Designing a minibinder against a proteasome activator subunit

A phenylalanine on the target lines a largely hydrophobic pocket, where it meets two phenylalanines from a helical, 94-residue minibinder. The target is the proteasome activator complex subunit 4 C-terminal domain-containing protein of Adineta steineri.

Target sequence: MSSCLYEKITEVGIVASTTLSDFYQCGYIEVTREDLNHFDTMSKINYITKINGKKTMIPNHIIKRHAGVLGLCAIVLSSPYDIPIYIPDVLMSLCQHSHDPDLIQKSIKQCLSEFRRTHHDSWHEHKEQFIEDQLMILTDMLISHNYYI

Starting binder: MVIRRRRRRRERRIYRKLERVLRRYARRLEKAVELNDDTMELINFASVVLFLEFVYDIINKRVKDEDLKNKLLKFLRKIIRAVEKLFKEILKEK

None of these binders has been made or tested, so all structures and binding effects are predictions. Each round makes replacements in the binder and compares the result with the running best, initially the starting design.

Problem: Round 1 changes glutamate 41 to arginine, phenylalanine 51 to valine and arginine 62 to valine, all in helix 2. Glu41 touches target Tyr6, Phe51 fills the pocket around target Phe39, and Arg62 pairs with target Asp35. Do these replacements make a weaker binder?

Solution: Yes, a far weaker one is predicted, with no reliable placement on the target. Valine probably neither fills the pocket nor replaces the salt bridge, though the three effects cannot be separated.

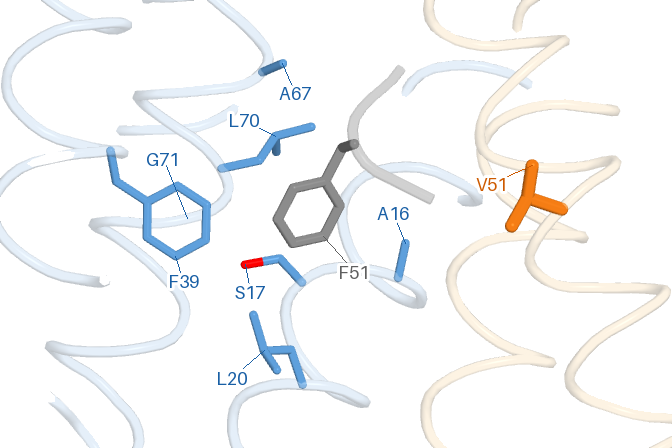
Phenylalanine 51 (gray) to valine (orange), with target residues including Leu20, Phe39 and Leu70 in blue. Dashes in these pictures mark polar contacts in a single prediction; a bond that most other predictions lack is treated as absent in the text.

Problem: Round 2 changes glutamate 41 to asparagine, beside target Tyr6. Is the effect on affinity positive, negative or null?

Solution: Roughly null, as modelled, and the replacement is not kept. Asn41 still touches target Tyr6 and also reaches Ile9, suggesting that this contact does not need a negative charge.

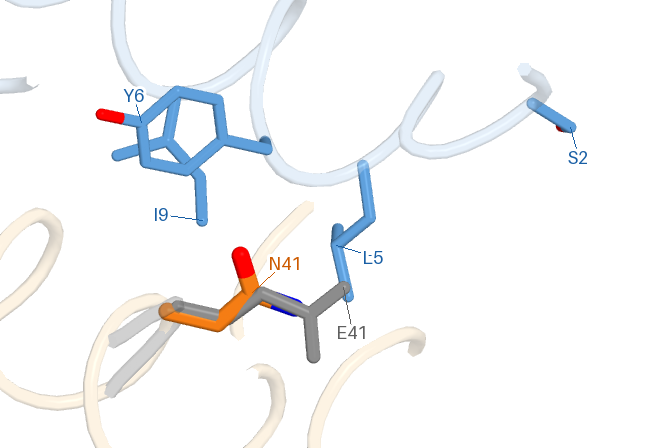
Glutamate 41 to asparagine, with target Leu5, Tyr6 and Ile9.

Problem: Round 3 changes serine 47 to proline within helix 2. The serine rests against target Ile63 and hydrogen-bonds to target His66. What happens to target engagement?

Solution: It is predicted to be much weaker, and no dependable bound arrangement emerges. Proline lacks both the hydroxyl and the backbone NH, so it probably loses the hydrogen bond and distorts the helix.

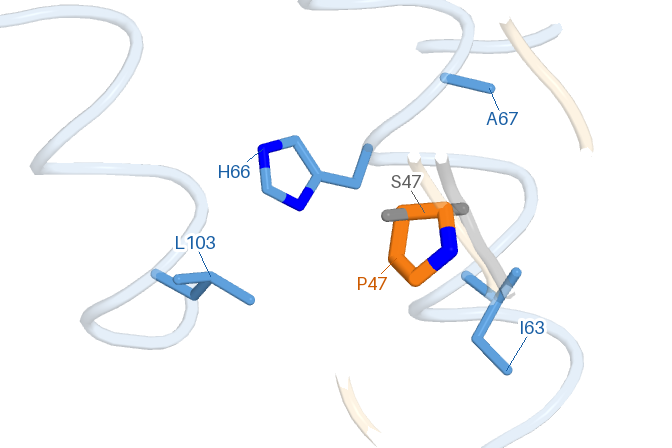
Serine 47 to proline, with target Ile63 and His66.

Problem: Round 4 changes glutamate 34 to lysine in helix 1, where the glutamate only grazes target Asn60. Is the interaction likely to be reinforced?

Solution: No, it is predicted to be undermined. Lys34 finds no steady partner, the binder shifts, and its Asn44 loses contact with target Tyr6 and a hydrogen bond to target Thr10. The charge reversal may act indirectly, since the faint original contact explains little.

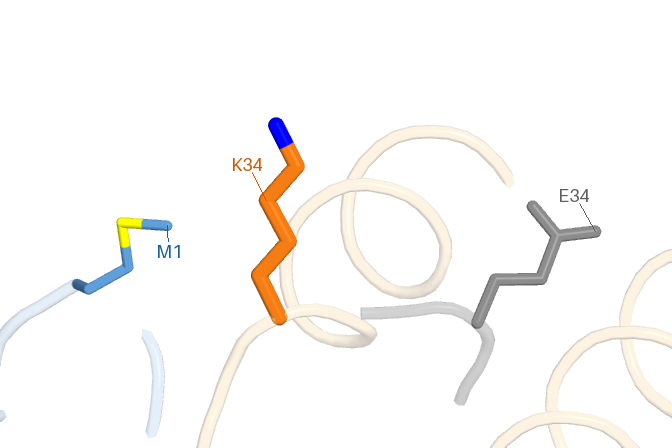
Glutamate 34 to lysine, with target Met1.

Problem: Round 5 changes glutamate 34 to aspartate near target Asn60, plus leucine 86 to phenylalanine and glutamate 89 to tyrosine in helix 3. Leu86 lies against target Lys8, Ile9 and Val12, while Glu89 touches target Leu5 and pairs with Lys8. Does this make a weaker binder?

Solution: Yes, the prediction is weaker. Both rings keep the old packing partners, but the salt bridge disappears and Asp34 has no steady contact. Binder Phe75 and Ile79 also lose target Phe23 and Ala16, respectively. The added bulk may displace helix 3, though no replacement is isolated.

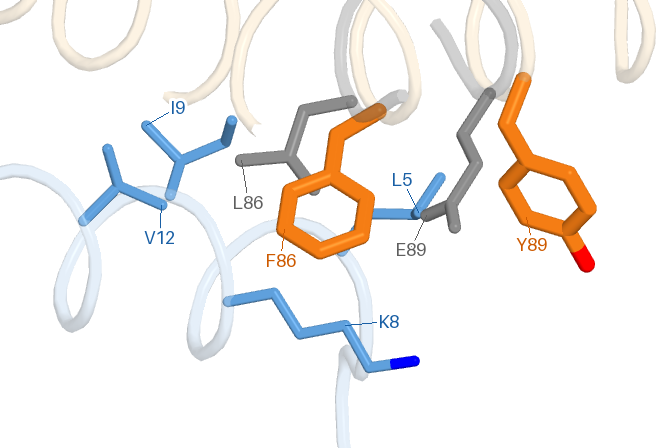
Leucine 86 to phenylalanine and glutamate 89 to tyrosine, with target Leu5, Lys8, Ile9 and Val12.

Problem: Round 6 changes alanine 46 to serine, where helix 2 meets target Ile63. Is the effect on affinity positive, negative or null?

Solution: The computed effect is about null, and alanine stays. The binder sits differently, with Ser46 making no lasting target contact. The contacts do not explain why the two arrangements fare alike.

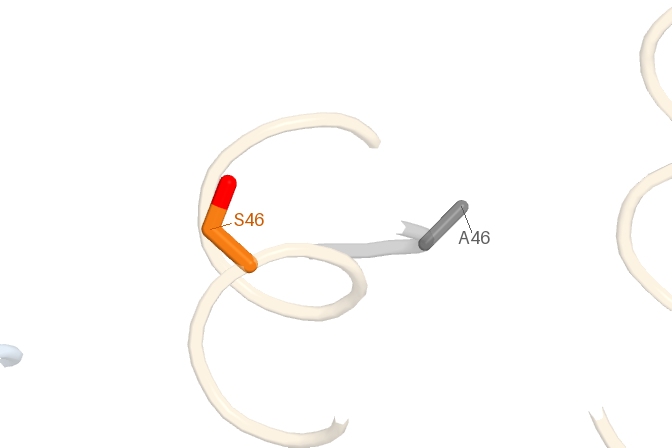
Alanine 46 to serine in the binder.

Problem: Round 7 changes isoleucine 79 to methionine in helix 3. The isoleucine nestles against target Val15, Ala16 and Thr19. What is the consequence for engagement?

Solution: Little change is predicted, and isoleucine stays. The binder again adopts another placement, where Met79 has no steady partner, so the tie does not show that methionine fits the original patch.

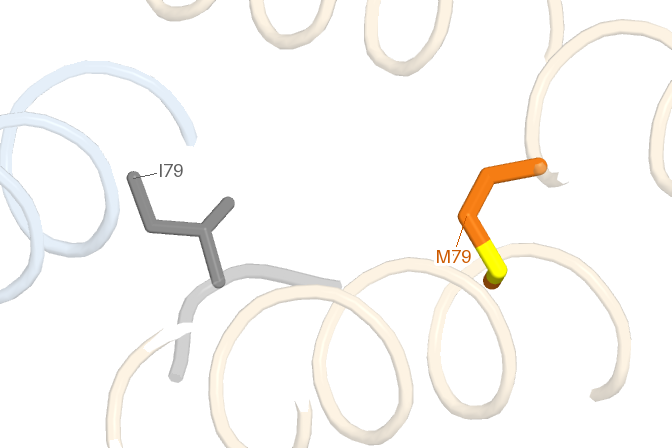
Isoleucine 79 to methionine in the binder.

Problem: Round 8 changes asparagine 44 to glutamine, phenylalanine 51 to alanine and glutamate 89 to tryptophan. Asn44 hydrogen-bonds to target Thr10, Phe51 occupies the pocket, and Glu89 pairs with target Lys8. Is the interaction likely to be reinforced?

Solution: No, it is predicted to be severely undermined, leaving no trustworthy model of the complex. An emptied pocket is a plausible cause, although the other two replacements may also cost polar bonds.

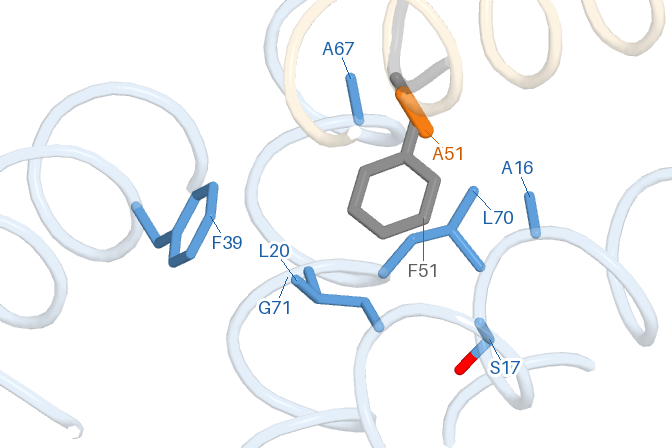
Phenylalanine 51 to alanine, with target Ala16, Leu20, Phe39 and Leu70.

Problem: Round 9 changes arginine 62 to methionine. The arginine forms a salt bridge with target Asp35 and a hydrogen bond to the backbone of target Glu30. Does this make a weaker binder?

Solution: Yes, far weaker in the prediction, with no convincing bound position. Methionine is long but has neither a charge nor a side-chain hydrogen-bond donor, which suggests that arginine's polar tip anchors this end of helix 2.

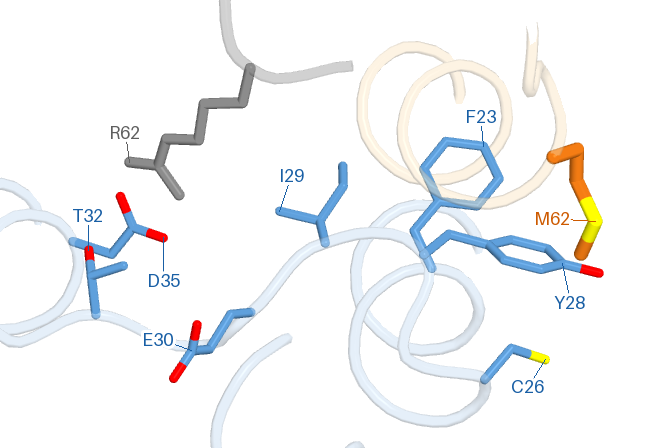
Arginine 62 to methionine, with target Ile29, Glu30 and Asp35.

Problem: Round 10 changes glutamate 34 to aspartate, phenylalanine 51 to arginine and glutamate 93 to glutamine. Phe51 sits in the pocket, while Glu34 and Glu93 merely brush target Asn60 and Leu5, respectively. Is the effect on affinity positive, negative or null?

Solution: Strongly negative, as computed, and the binder cannot be placed reliably. The cost of burying a charge in a hydrophobic pocket is the likeliest reason, though the other replacements may contribute.

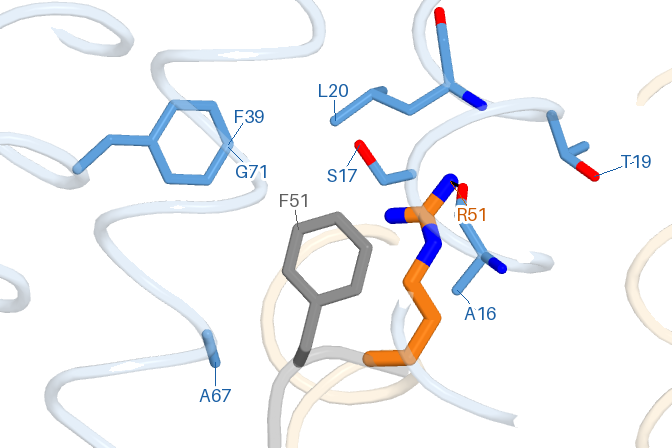
Phenylalanine 51 to arginine, with target Leu20, Phe39 and Ala67.

Problem: Round 11 changes phenylalanine 45 to leucine, where helix 2 touches target Ile9. What happens to engagement?

Solution: It is predicted to be stronger, and this design becomes the running best. Leu45 still touches target Ile9. Binder Met40 gains target Tyr6 and binder Glu41 gains target Leu5 and Ile9, while binder Asp38 loosens from target Pro59. The smaller side chain may let the start of helix 2 settle closer.

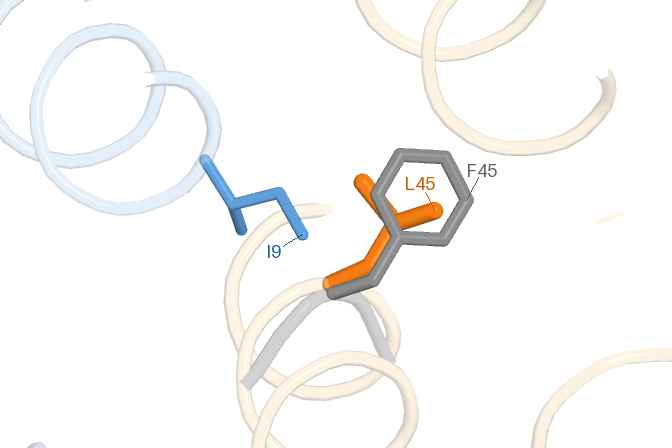
Phenylalanine 45 to leucine, with target Ile9.

Problem: Round 12 changes aspartate 38 to glycine in a loop, methionine 40 to glutamate in helix 2 and phenylalanine 75 to isoleucine in helix 3. Asp38 skims target Pro59, Met40 touches target Tyr6, and Phe75 meets target Phe23. Is the interaction likely to be reinforced?

Solution: Yes, reinforcement is predicted, and all three join Leu45 in the running best. Glu40 and Ile75 keep the old partners, while Gly38 has no steady contact. Glycine may ease the turn into helix 2, but the contacts do not reveal which replacement helps.

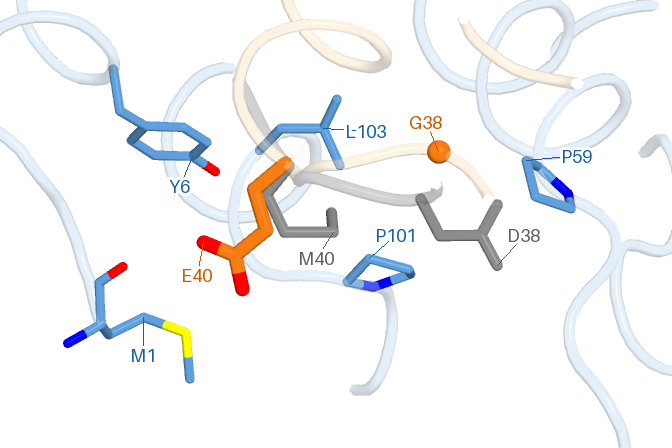
Methionine 40 to glutamate and aspartate 38 to glycine, with target Tyr6, Pro59 and Leu103.

Problem: Round 13 changes leucine 86 to valine, against target Lys8, Ile9 and Val12. Does this make a weaker binder?

Solution: No, predicted binding is about unchanged, and leucine stays. Val86 touches target Leu5 and Ile9, and binder Glu89 recovers a salt bridge to target Lys8 that the running best lacks. Gains and losses may balance.

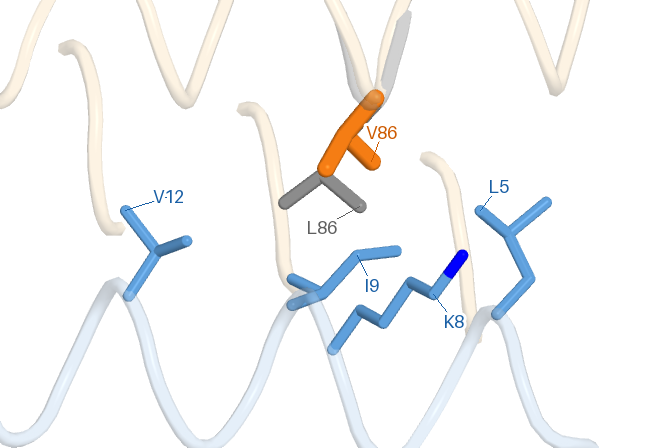
Leucine 86 to valine, with target Leu5, Lys8, Ile9 and Val12.

Problem: Round 14 changes isoleucine 75 to lysine, beside target Phe23. Is the effect on affinity positive, negative or null?

Solution: Negative, as modelled. The binder takes a different position, and Lys75 has no stable target contact. The target's ring probably prefers a nonpolar neighbour such as isoleucine or phenylalanine.

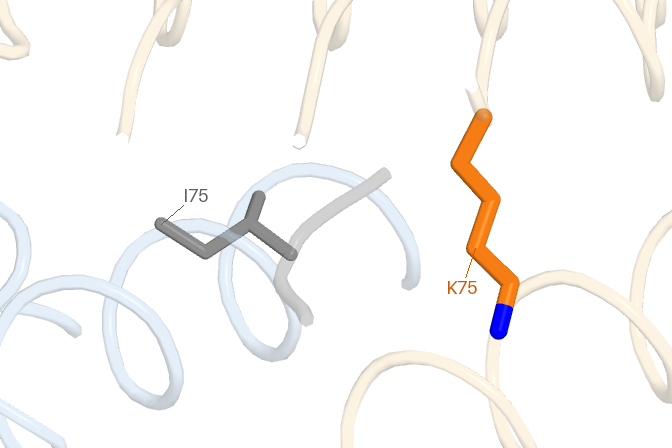
Isoleucine 75 to lysine in the binder.

Problem: Round 15 changes glutamate 41 to phenylalanine, alanine 82 to aspartate and glutamate 93 to aspartate. Glu41 now hydrogen-bonds to target Ser3 and touches target Leu5, Tyr6 and Ile9. In helix 3, Ala82 and Glu93 graze target Val12 and Leu5, respectively. What follows for engagement?

Solution: Weaker engagement is predicted. The binder sits differently, and none of the new residues holds a target contact. Losing the hydrogen bond or putting a charge near target Val12 could be responsible.

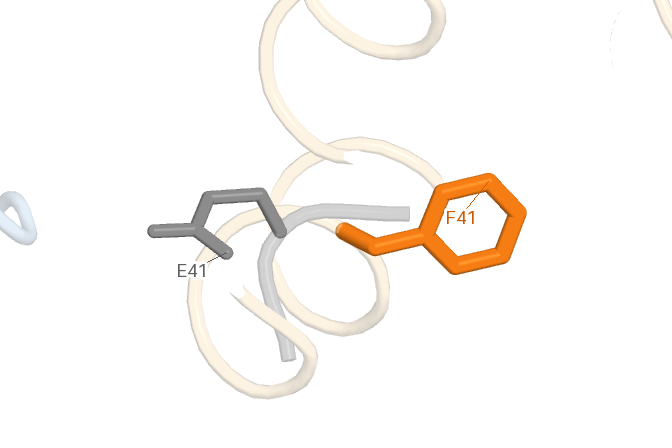
Glutamate 41 to phenylalanine in the binder.

Problem: Round 16 changes leucine 45 to methionine, isoleucine 58 to tryptophan and glutamate 89 to leucine. The old residues touch target Ile9, Ile29 and Leu5, respectively. Is the interaction likely to be reinforced?

Solution: No, it is predicted to be greatly undermined. Met45 and Leu89 keep the same partners, but Trp58 trades target Ile29 for Asp35 and Phe39. Its large ring may crowd the region where binder Arg62 anchors helix 2, though that replacement is not tried alone.

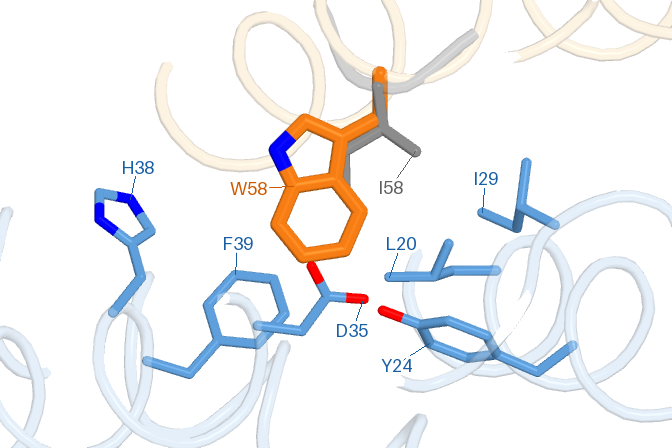
Isoleucine 58 to tryptophan, with target Ile29, Asp35 and Phe39.

The overall best is the round 12 design, carrying Gly38, Glu40, Leu45 and Ile75. It has a confidently modelled interface and is predicted to bind better than the start.

Final binder: MVIRRRRRRRERRIYRKLERVLRRYARRLEKAVELNDGTEELINLASVVLFLEFVYDIINKRVKDEDLKNKLLKILRKIIRAVEKLFKEILKEK

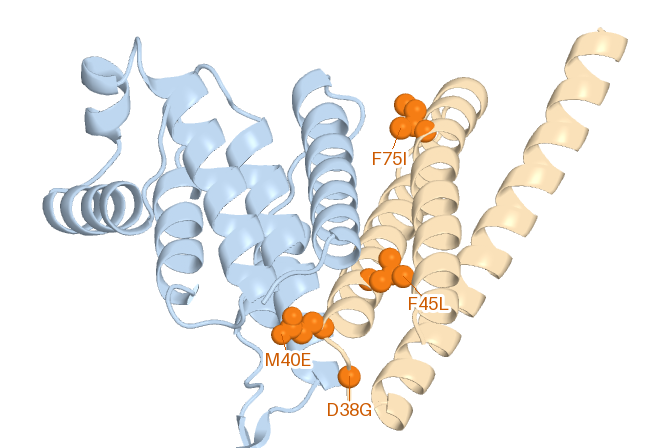
The final complex, with the target pale blue, the binder pale orange and the replaced side chains as orange spheres.

The predictions favor a hydrophobic face on helix 2, flanked by polar anchors. At its centre, the aromatic Phe51 fills a target pocket lined by Ala16, Leu20, Phe39, Ala67 and Leu70. Every design that shrinks it or gives it a charge fares far worse, though always alongside other replacements. On one side, binder Arg62 supplies a positive charge for target Asp35. On the other, the binder's small polar Asn44 and Ser47 hydrogen-bond to target Thr10 and His66.

Around these, the favored design uses medium-sized nonpolar side chains: Leu45 against target Ile9, Ile58 against target Ile29 and Ile75 against target Phe23, with leucine or valine serving about equally at 86. The predictions argue against proline at binder position 47, lysine at 34 or 75, and removing the charge at 62. They also suggest caution with extra aromatic bulk, since every combination that introduces a new aromatic side chain fares worse.